# A minibinder against a DUF7673 domain-containing protein

The target, a DUF7673 domain-containing protein from Hyphomicrobiales (possibly one domain of it), has the sequence: MEDRVRFALEKLLNVAHEDTGQGLRVANFLLAWWNAEVHGGFDLTDLSNVDPHIGEDMATIFTFLAREDDVVYPYDYRSEIEQIIGRWRPQAESA

The starting minibinder, 74 residues long, is: SKRLEEMRLTKAQIERLLEAVRRNPRLSPEKREKFEFHLEQALEVAARKPDEEEVSIPLSPRNFAILAAIREAA

A model of the two together, with the target as the first chain:
Amino acid sequence: MEDRVRFALEKLLNVAHEDTGQGLRVANFLLAWWNAEVHGGFDLTDLSNVDPHIGEDMATIFTFLAREDDVVYPYDYRSEIEQIIGRWRPQAESA
Amino acid sequence: SKRLEEMRLTKAQIERLLEAVRRNPRLSPEKREKFEFHLEQALEVAARKPDEEEVSIPLSPRNFAILAAIREAA
Repeated sequence: MEDRVRFALEKLLNVAHEDTGQGLRVANFLLAWWNAEVHGGFDLTDLSNVDPHIGEDMATIFTFLAREDDVVYPYDYRSEIEQIIGRWRPQAESA
Repeated sequence: SKRLEEMRLTKAQIERLLEAVRRNPRLSPEKREKFEFHLEQALEVAARKPDEEEVSIPLSPRNFAILAAIREAA
């Protein structure tokens, strides 16, 4: 993963930890990448409801994924992603 | 375009393959970690489905061939 993509991802991770509507929308984007079948997809209209520079960082990730020949995940950021899951995707009701 | 191939596995098949990947002495540490991640994510999906339902794992043709060879050898 090149530095430009890594920097964009790290900025998005920081935003996803904010207790805001934008933080939730960025979290939805990152978790759709991590495992959409488990955590849900990303609503593209939410691009109109984040700051422009956040949308640019999302576009950087999107372009990177579109150009890869293989499936690539943010492997090095598992700990940060798990924190985002805990914040925005509380576990389904226990039996 | 023909970029990815889908490996379709039940929960039990994913579990067996994950064990085979972890034990395979011929995988580089980097490749082992990537396959473990893919299989672990697929297990999370499988946990939400009936045991007999297959989960699709999208892989490049090269990685599909490597993982299929590990499955066959196990």

The site combines the target's helical residues Trp34, Glu37, Val38 and Arg78 with its loop residues Asn35, Asp70, Val71, Tyr73 and Tyr75. The binder meets it mainly through its second helix. Each round mutates the baseline, the best design so far. All structures and outcomes are computed predictions, and experiments might show otherwise.

## Round 1: alanine in place of Glu19

Predicted affinity following this mutation turns out essentially unchanged, and the baseline stays. Position 19, in the first helix, makes no lasting target contact with either side chain.

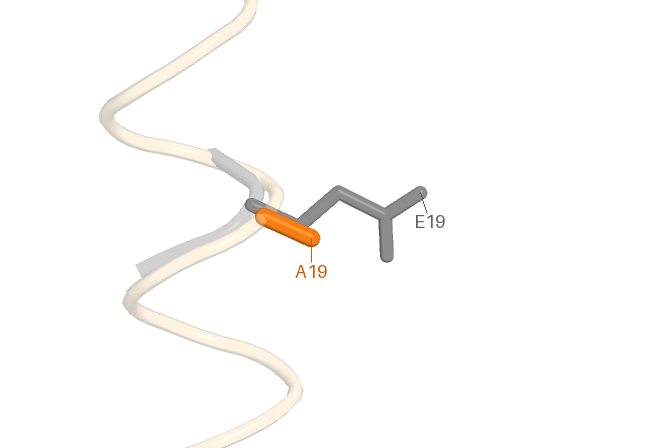
Alanine in place of Glu19, with the old side chain gray and the new orange; target residues, blue elsewhere, are too distant to appear. Here and below, any dashes link polar atoms that lie close in one sampled model; some don't hold up in repeat predictions, and the text doesn't count them.

## Round 2: leucine in place of Phe37

Leucine makes no appreciable difference to modelled complex formation and is not kept. Like phenylalanine, it rests against target Trp34, Tyr73 and Tyr75 from the second helix, and it also reaches Arg78. An aromatic ring appears dispensable here.

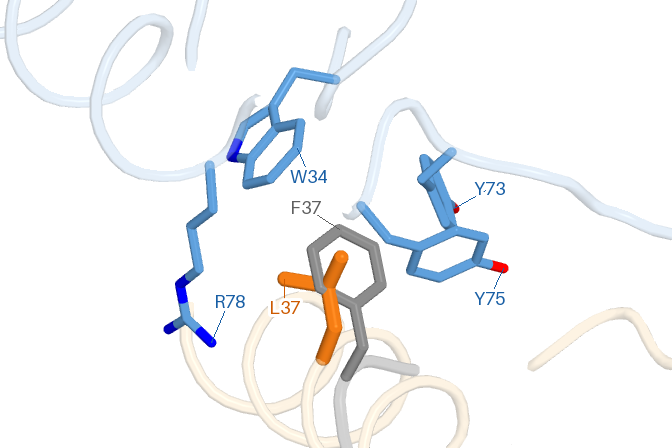
Leucine in place of Phe37, beside target Trp34, Tyr73, Tyr75 and Arg78.

## Round 3: valine in place of Phe37, histidine in place of Gln41, glycine in place of Leu59

The affinity prediction is an improvement over the baseline, and all three mutations carry forward. Val37 meets the same target residues as leucine did. His41 keeps a backbone hydrogen bond to target Asn35, adds a bond to the backbone of Trp34 and lies against Tyr73. Gly59, in the second strand, only grazes target Asp70, while binder His38 gains a hydrogen bond to target Tyr75. No single mutation can take the credit.

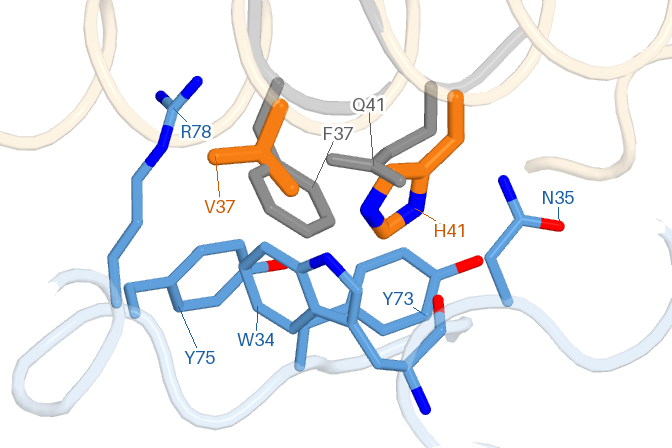
Valine in place of Phe37 and histidine in place of Gln41, with target Trp34, Asn35, Tyr73, Tyr75 and Arg78.

## Round 4: leucine in place of Glu33

Set against the baseline, this variant's computed affinity comes out ahead, and Leu33 is kept. Glutamate only skims target Tyr75 and Arg78, whereas leucine settles against Tyr75, probably giving the ring a better nonpolar partner.

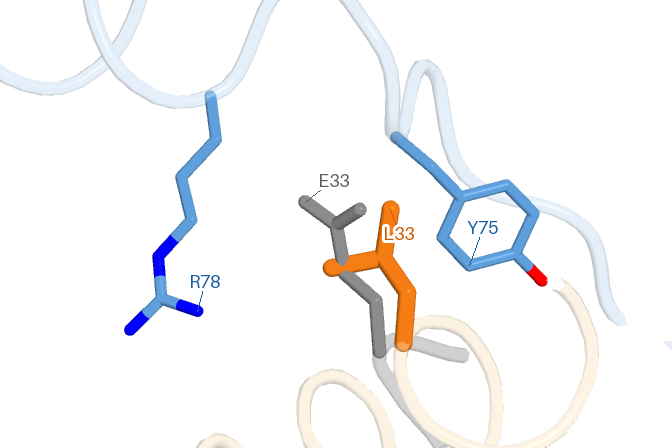
Leucine in place of Glu33, near target Tyr75 and Arg78.

## Round 5: isoleucine in place of Leu4, glutamine in place of both Leu33 and His41

Predicted affinity following these mutations turns out far lower. In the baseline, Leu4 touches target Asp70, Leu33 covers target Tyr75 and His41 hydrogen-bonds to target Trp34. The variant cannot be placed reliably on the target, so contacts cannot apportion the loss.

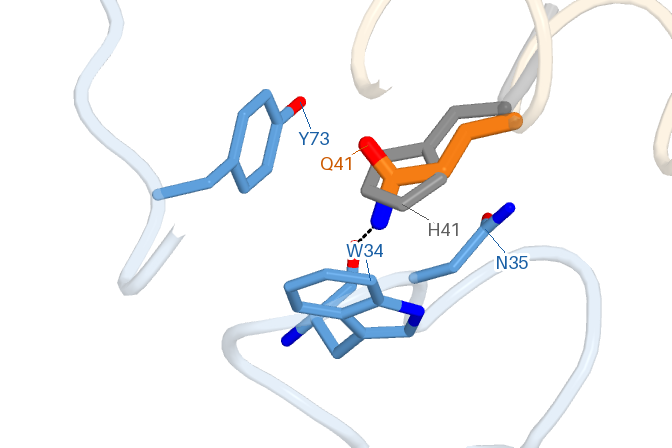
Glutamine in place of His41, with target Trp34, Asn35 and Tyr73.

## Round 6: arginine in place of His38

The modelled consequence for complex formation is a loss. Histidine nestles against target Val71, Tyr73 and Tyr75 and hydrogen-bonds to Tyr75. Arginine offers only a hydrogen bond to Tyr73, suggesting that a flexible chain cannot replace the compact ring.

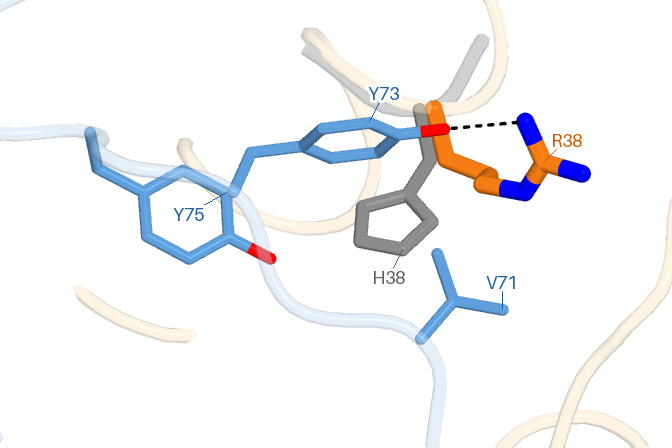
Arginine in place of His38, beside target Val71, Tyr73 and Tyr75.

## Round 7: isoleucine in place of Leu4, leucine in place of Met7

Expected affinity improves over the baseline, and both mutations are kept. In the N-terminal loop, Ile4 adds target Val71 to the existing Asp70 contact, and binder Lys2 now meets target Asp69. Position 7, in the first strand, has no persistent contact before or after. The loop is the likelier explanation, though neither mutation is tested alone.

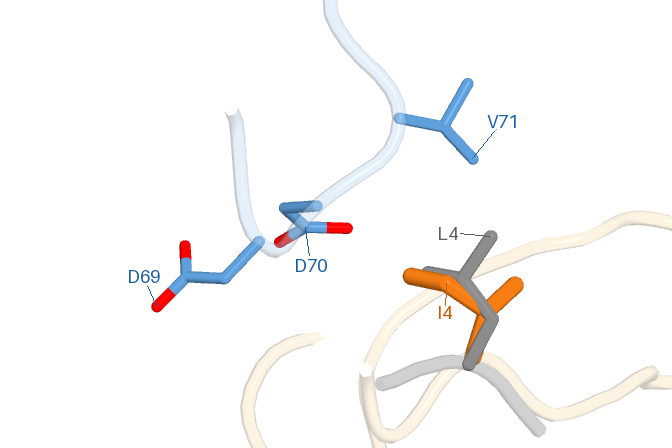
Isoleucine in place of Leu4, with target Asp69, Asp70 and Val71.

## Round 8: isoleucine in place of both His38 and His41

This variant's predicted affinity comes out behind the baseline. Ile38 retains only target Tyr73. Ile41 preserves the packing but loses the hydrogen bonds to target Trp34, which a hydrocarbon side chain cannot supply. Binder Lys2 and Ile4 also lose packing contacts.

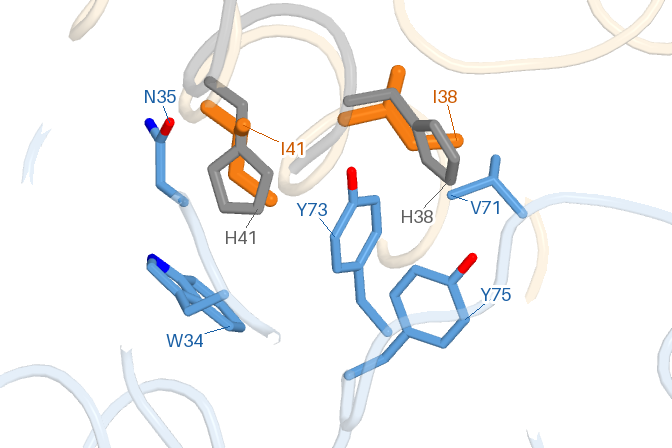
Isoleucine in place of His38 and His41, with target Trp34, Asn35, Val71, Tyr73 and Tyr75.

## Round 9: alanine in place of Ser56

Computed affinity turns out about the same, so Ser56 remains. Neither residue at this second-strand position steadily engages the target.

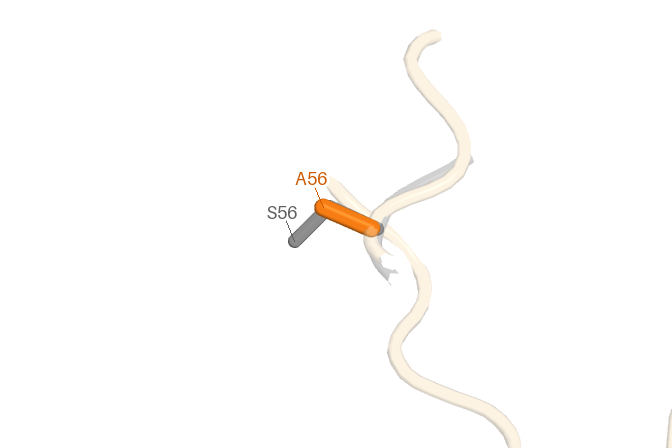
Alanine in place of Ser56, with no target residue near enough to draw.

## Round 10: histidine in place of Lys2, leucine in place of Ser60

The pair brings a large loss in modelled complex formation. Lys2 hydrogen-bonds to the backbone of target Glu68 and touches Asp69, while Ser60 hydrogen-bonds to target Asp70. Neither replacement holds a contact, and binder Ile4 and Asn63 let go as well. The grip on this acidic target loop seems to fail as a whole.

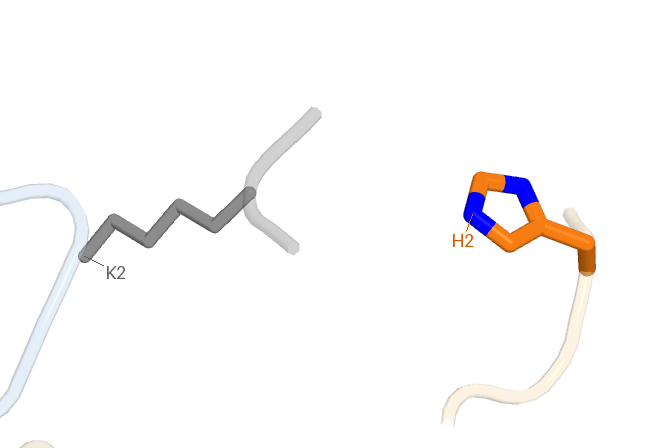
Histidine in place of Lys2, with the old binder superposed on the new pose and no target residue within drawing range.

## Round 11: phenylalanine in place of Leu33

The affinity prediction is a decline from the baseline. Phenylalanine still lies against target Tyr75, but binder Lys2 and Ile4 lose their packing on the target's acidic loop. The bulkier ring may shift the binder, although the local contact does not explain the result.

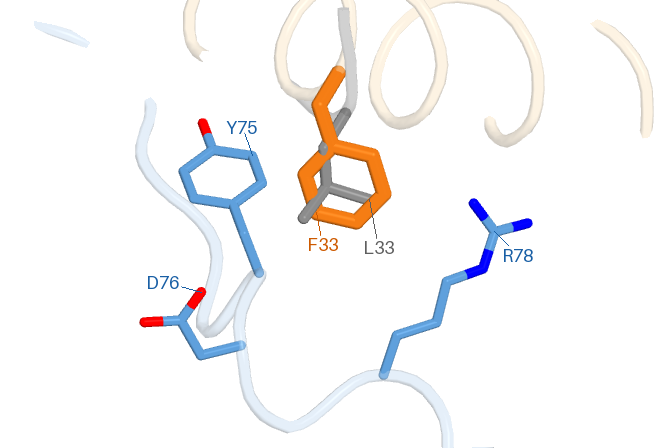
Phenylalanine in place of Leu33, near target Tyr75, Asp76 and Arg78.

## Round 12: glutamine in place of His41

Set against the baseline, this reversion comes out behind in computed affinity. Glutamine preserves the packing and the backbone bond to target Asn35, but not the hydrogen bonds to Trp34. Binder Glu44 also loses a bond to target Asn35. This isolates a benefit of histidine, plausibly its bonding to Trp34.

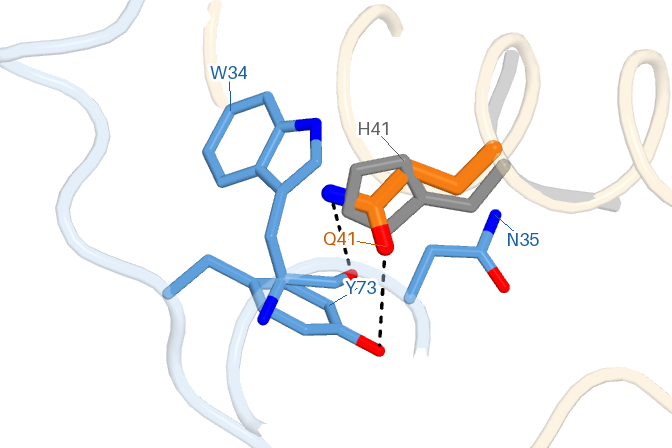
Glutamine in place of His41, beside target Trp34, Asn35 and Tyr73.

## Round 13: leucine in place of Val45, lysine in place of Arg48

Predicted affinity following these second-helix mutations turns out far lower. Leu45 meets target Glu37 as valine does, and Lys48 brushes target Glu37 and Val38 where arginine has no stable contact. Binder His41 loses its backbone bond to target Asn35, and Lys2 leaves target Asp69. Extra bulk at position 45 might displace the helix, but the two effects are not separated.

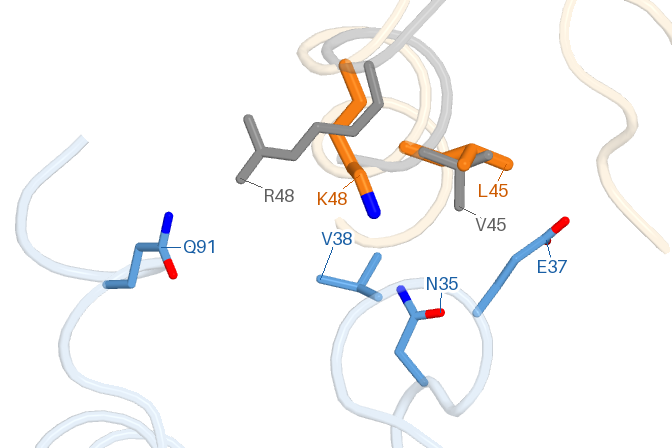
Leucine in place of Val45 and lysine in place of Arg48, with target Asn35, Glu37, Val38 and Gln91.

## Round 14: glutamate in place of Leu33, glutamine in place of His41

The consequence for modelled complex formation is a large loss. No dependable bound arrangement emerges. Each residue is already the poorer choice in a single comparison (rounds 4 and 12), so weakening the hold on target Tyr75 and Trp34 together may compound the cost.

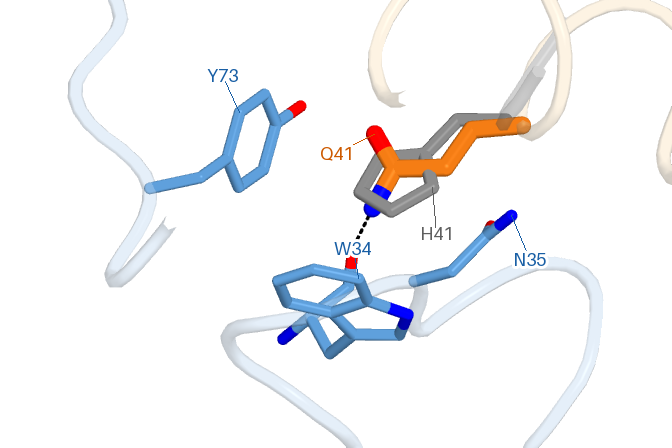
Glutamine in place of His41, near target Trp34, Asn35 and Tyr73.

## Round 15: aspartate in place of Val45

Expected affinity declines steeply from the baseline. Aspartate still touches target Glu37, but sets one negative charge beside another, making repulsion the likely cause. Binder Lys2 also loses target Asp69.

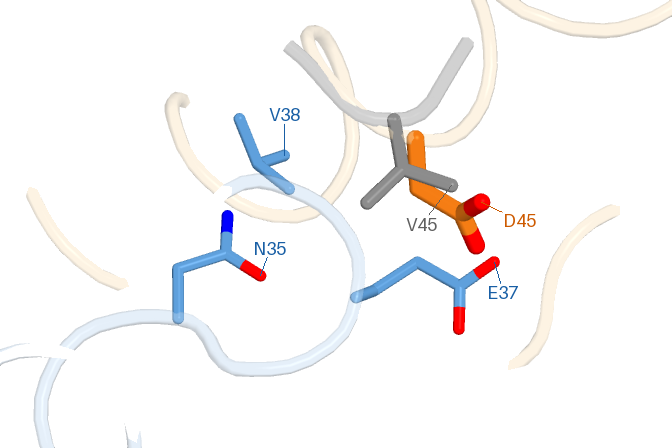
Aspartate in place of Val45, with target Asn35, Glu37 and Val38.

## Round 16: arginine in place of Lys49

This variant's predicted affinity comes out even with the baseline, and Lys49 stays. Arginine forms a salt bridge from this loop to target Glu37, which lysine only skims here. The cost of desolvating the charges may offset the attraction.

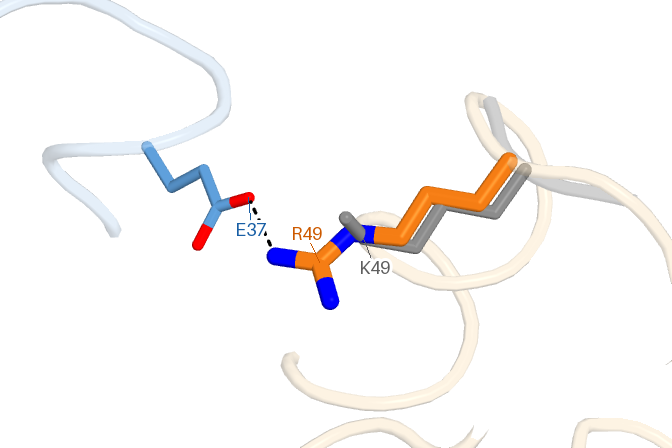
Arginine in place of Lys49, beside target Glu37.

## Round 17: leucine in place of Arg48

Computed affinity following this mutation turns out higher, and Leu48 joins the baseline. Arginine has no settled partner, whereas leucine rests on target Val38, a nonpolar pairing that plausibly explains the gain. Binder Ser60 also adds packing against target Asp70.

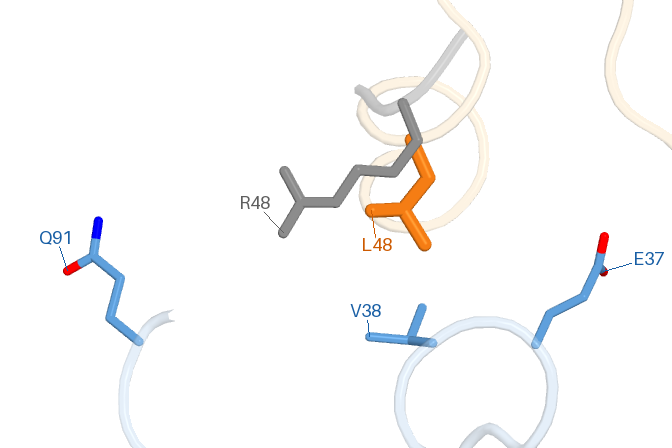
Leucine in place of Arg48, with target Glu37, Val38 and Gln91.

## Round 18: serine in place of His38

Serine brings a loss in modelled complex formation. It scarcely reaches target Tyr73 and gives up Val71 and Tyr75, while binder Ile4 and Val37 also shed contacts. Polarity without the ring's bulk appears insufficient.

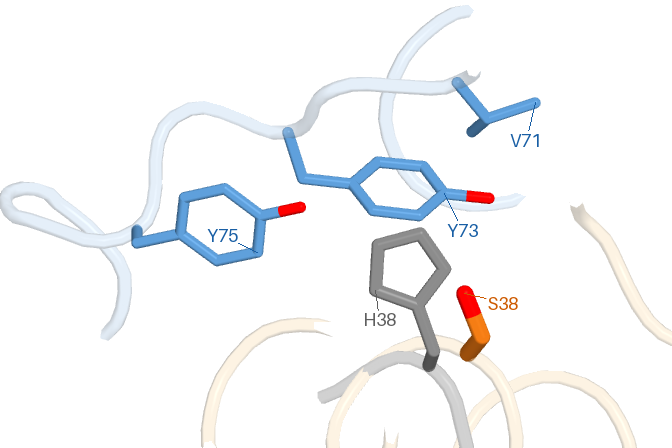
Serine in place of His38, near target Val71, Tyr73 and Tyr75.

## Round 19: tyrosine in place of Glu44, histidine in place of Lys49

The affinity prediction is a decline from the baseline. Position 44 only grazes target Asn35 and Val38 either way. His49 lacks the salt bridge that Lys49 makes to target Glu37 in this baseline, and binder His41 loses a hydrogen bond to target Trp34. Either loss could contribute.

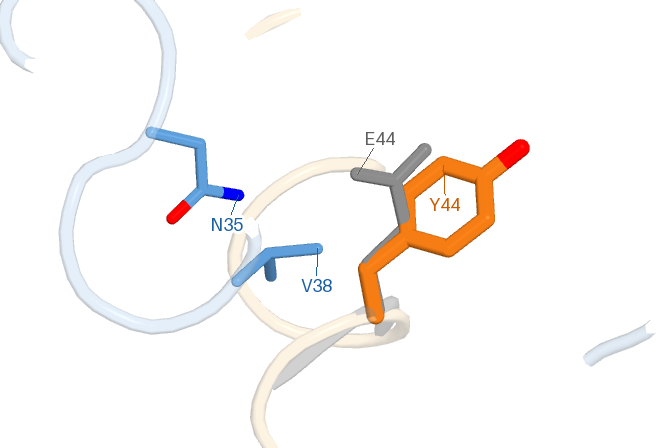
Tyrosine in place of Glu44, beside target Asn35 and Val38.

## The resulting design

The best design overall is that of round 17: SKRIEELRLTKAQIERLLEAVRRNPRLSPEKRLKFEVHLEHALEVAALKPDEEEVSIPGSPRNFAILAAIREAA

It carries Ile4, Leu7, Leu33, Val37, His41, Leu48 and Gly59. Its interface is modelled with confidence, and it is predicted to bind far better than the starting design.

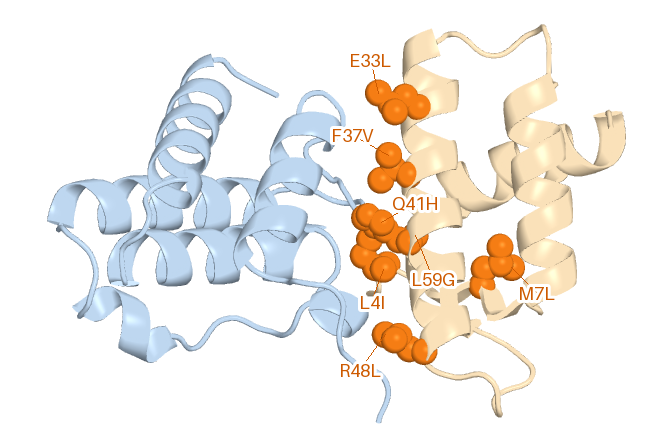
The final complex, with the target pale blue, the binder pale orange and side chains that differ from the start as orange spheres.

## What this target wants from a binder

The predictions favor a helix presenting two histidines: His38 against target Val71, Tyr73 and Tyr75, and His41 against target Trp34 and Asn35. Both combine packing with hydrogen bonding. Around them, modest aliphatic side chains fare well: Leu33 on target Tyr75, Val37 among the target's aromatic rings, Val45 on target Glu37 and Leu48 on target Val38. Binder Glu40 and Lys49 supply salt bridges to target Arg78 and Glu37, respectively.

The predictions also favor a second hold on the target's acidic loop, with binder Ile4 against target Asp70 and Val71, and binder Ser60 and Asn63 hydrogen-bonding to that aspartate.

They disfavor the tested replacements of either histidine, glutamate or phenylalanine at position 33, and especially a negative charge at position 45. The combinations of His2 with Leu60, Leu45 with Lys48, and Tyr44 with His49 are also disfavored, though each is judged only as a pair.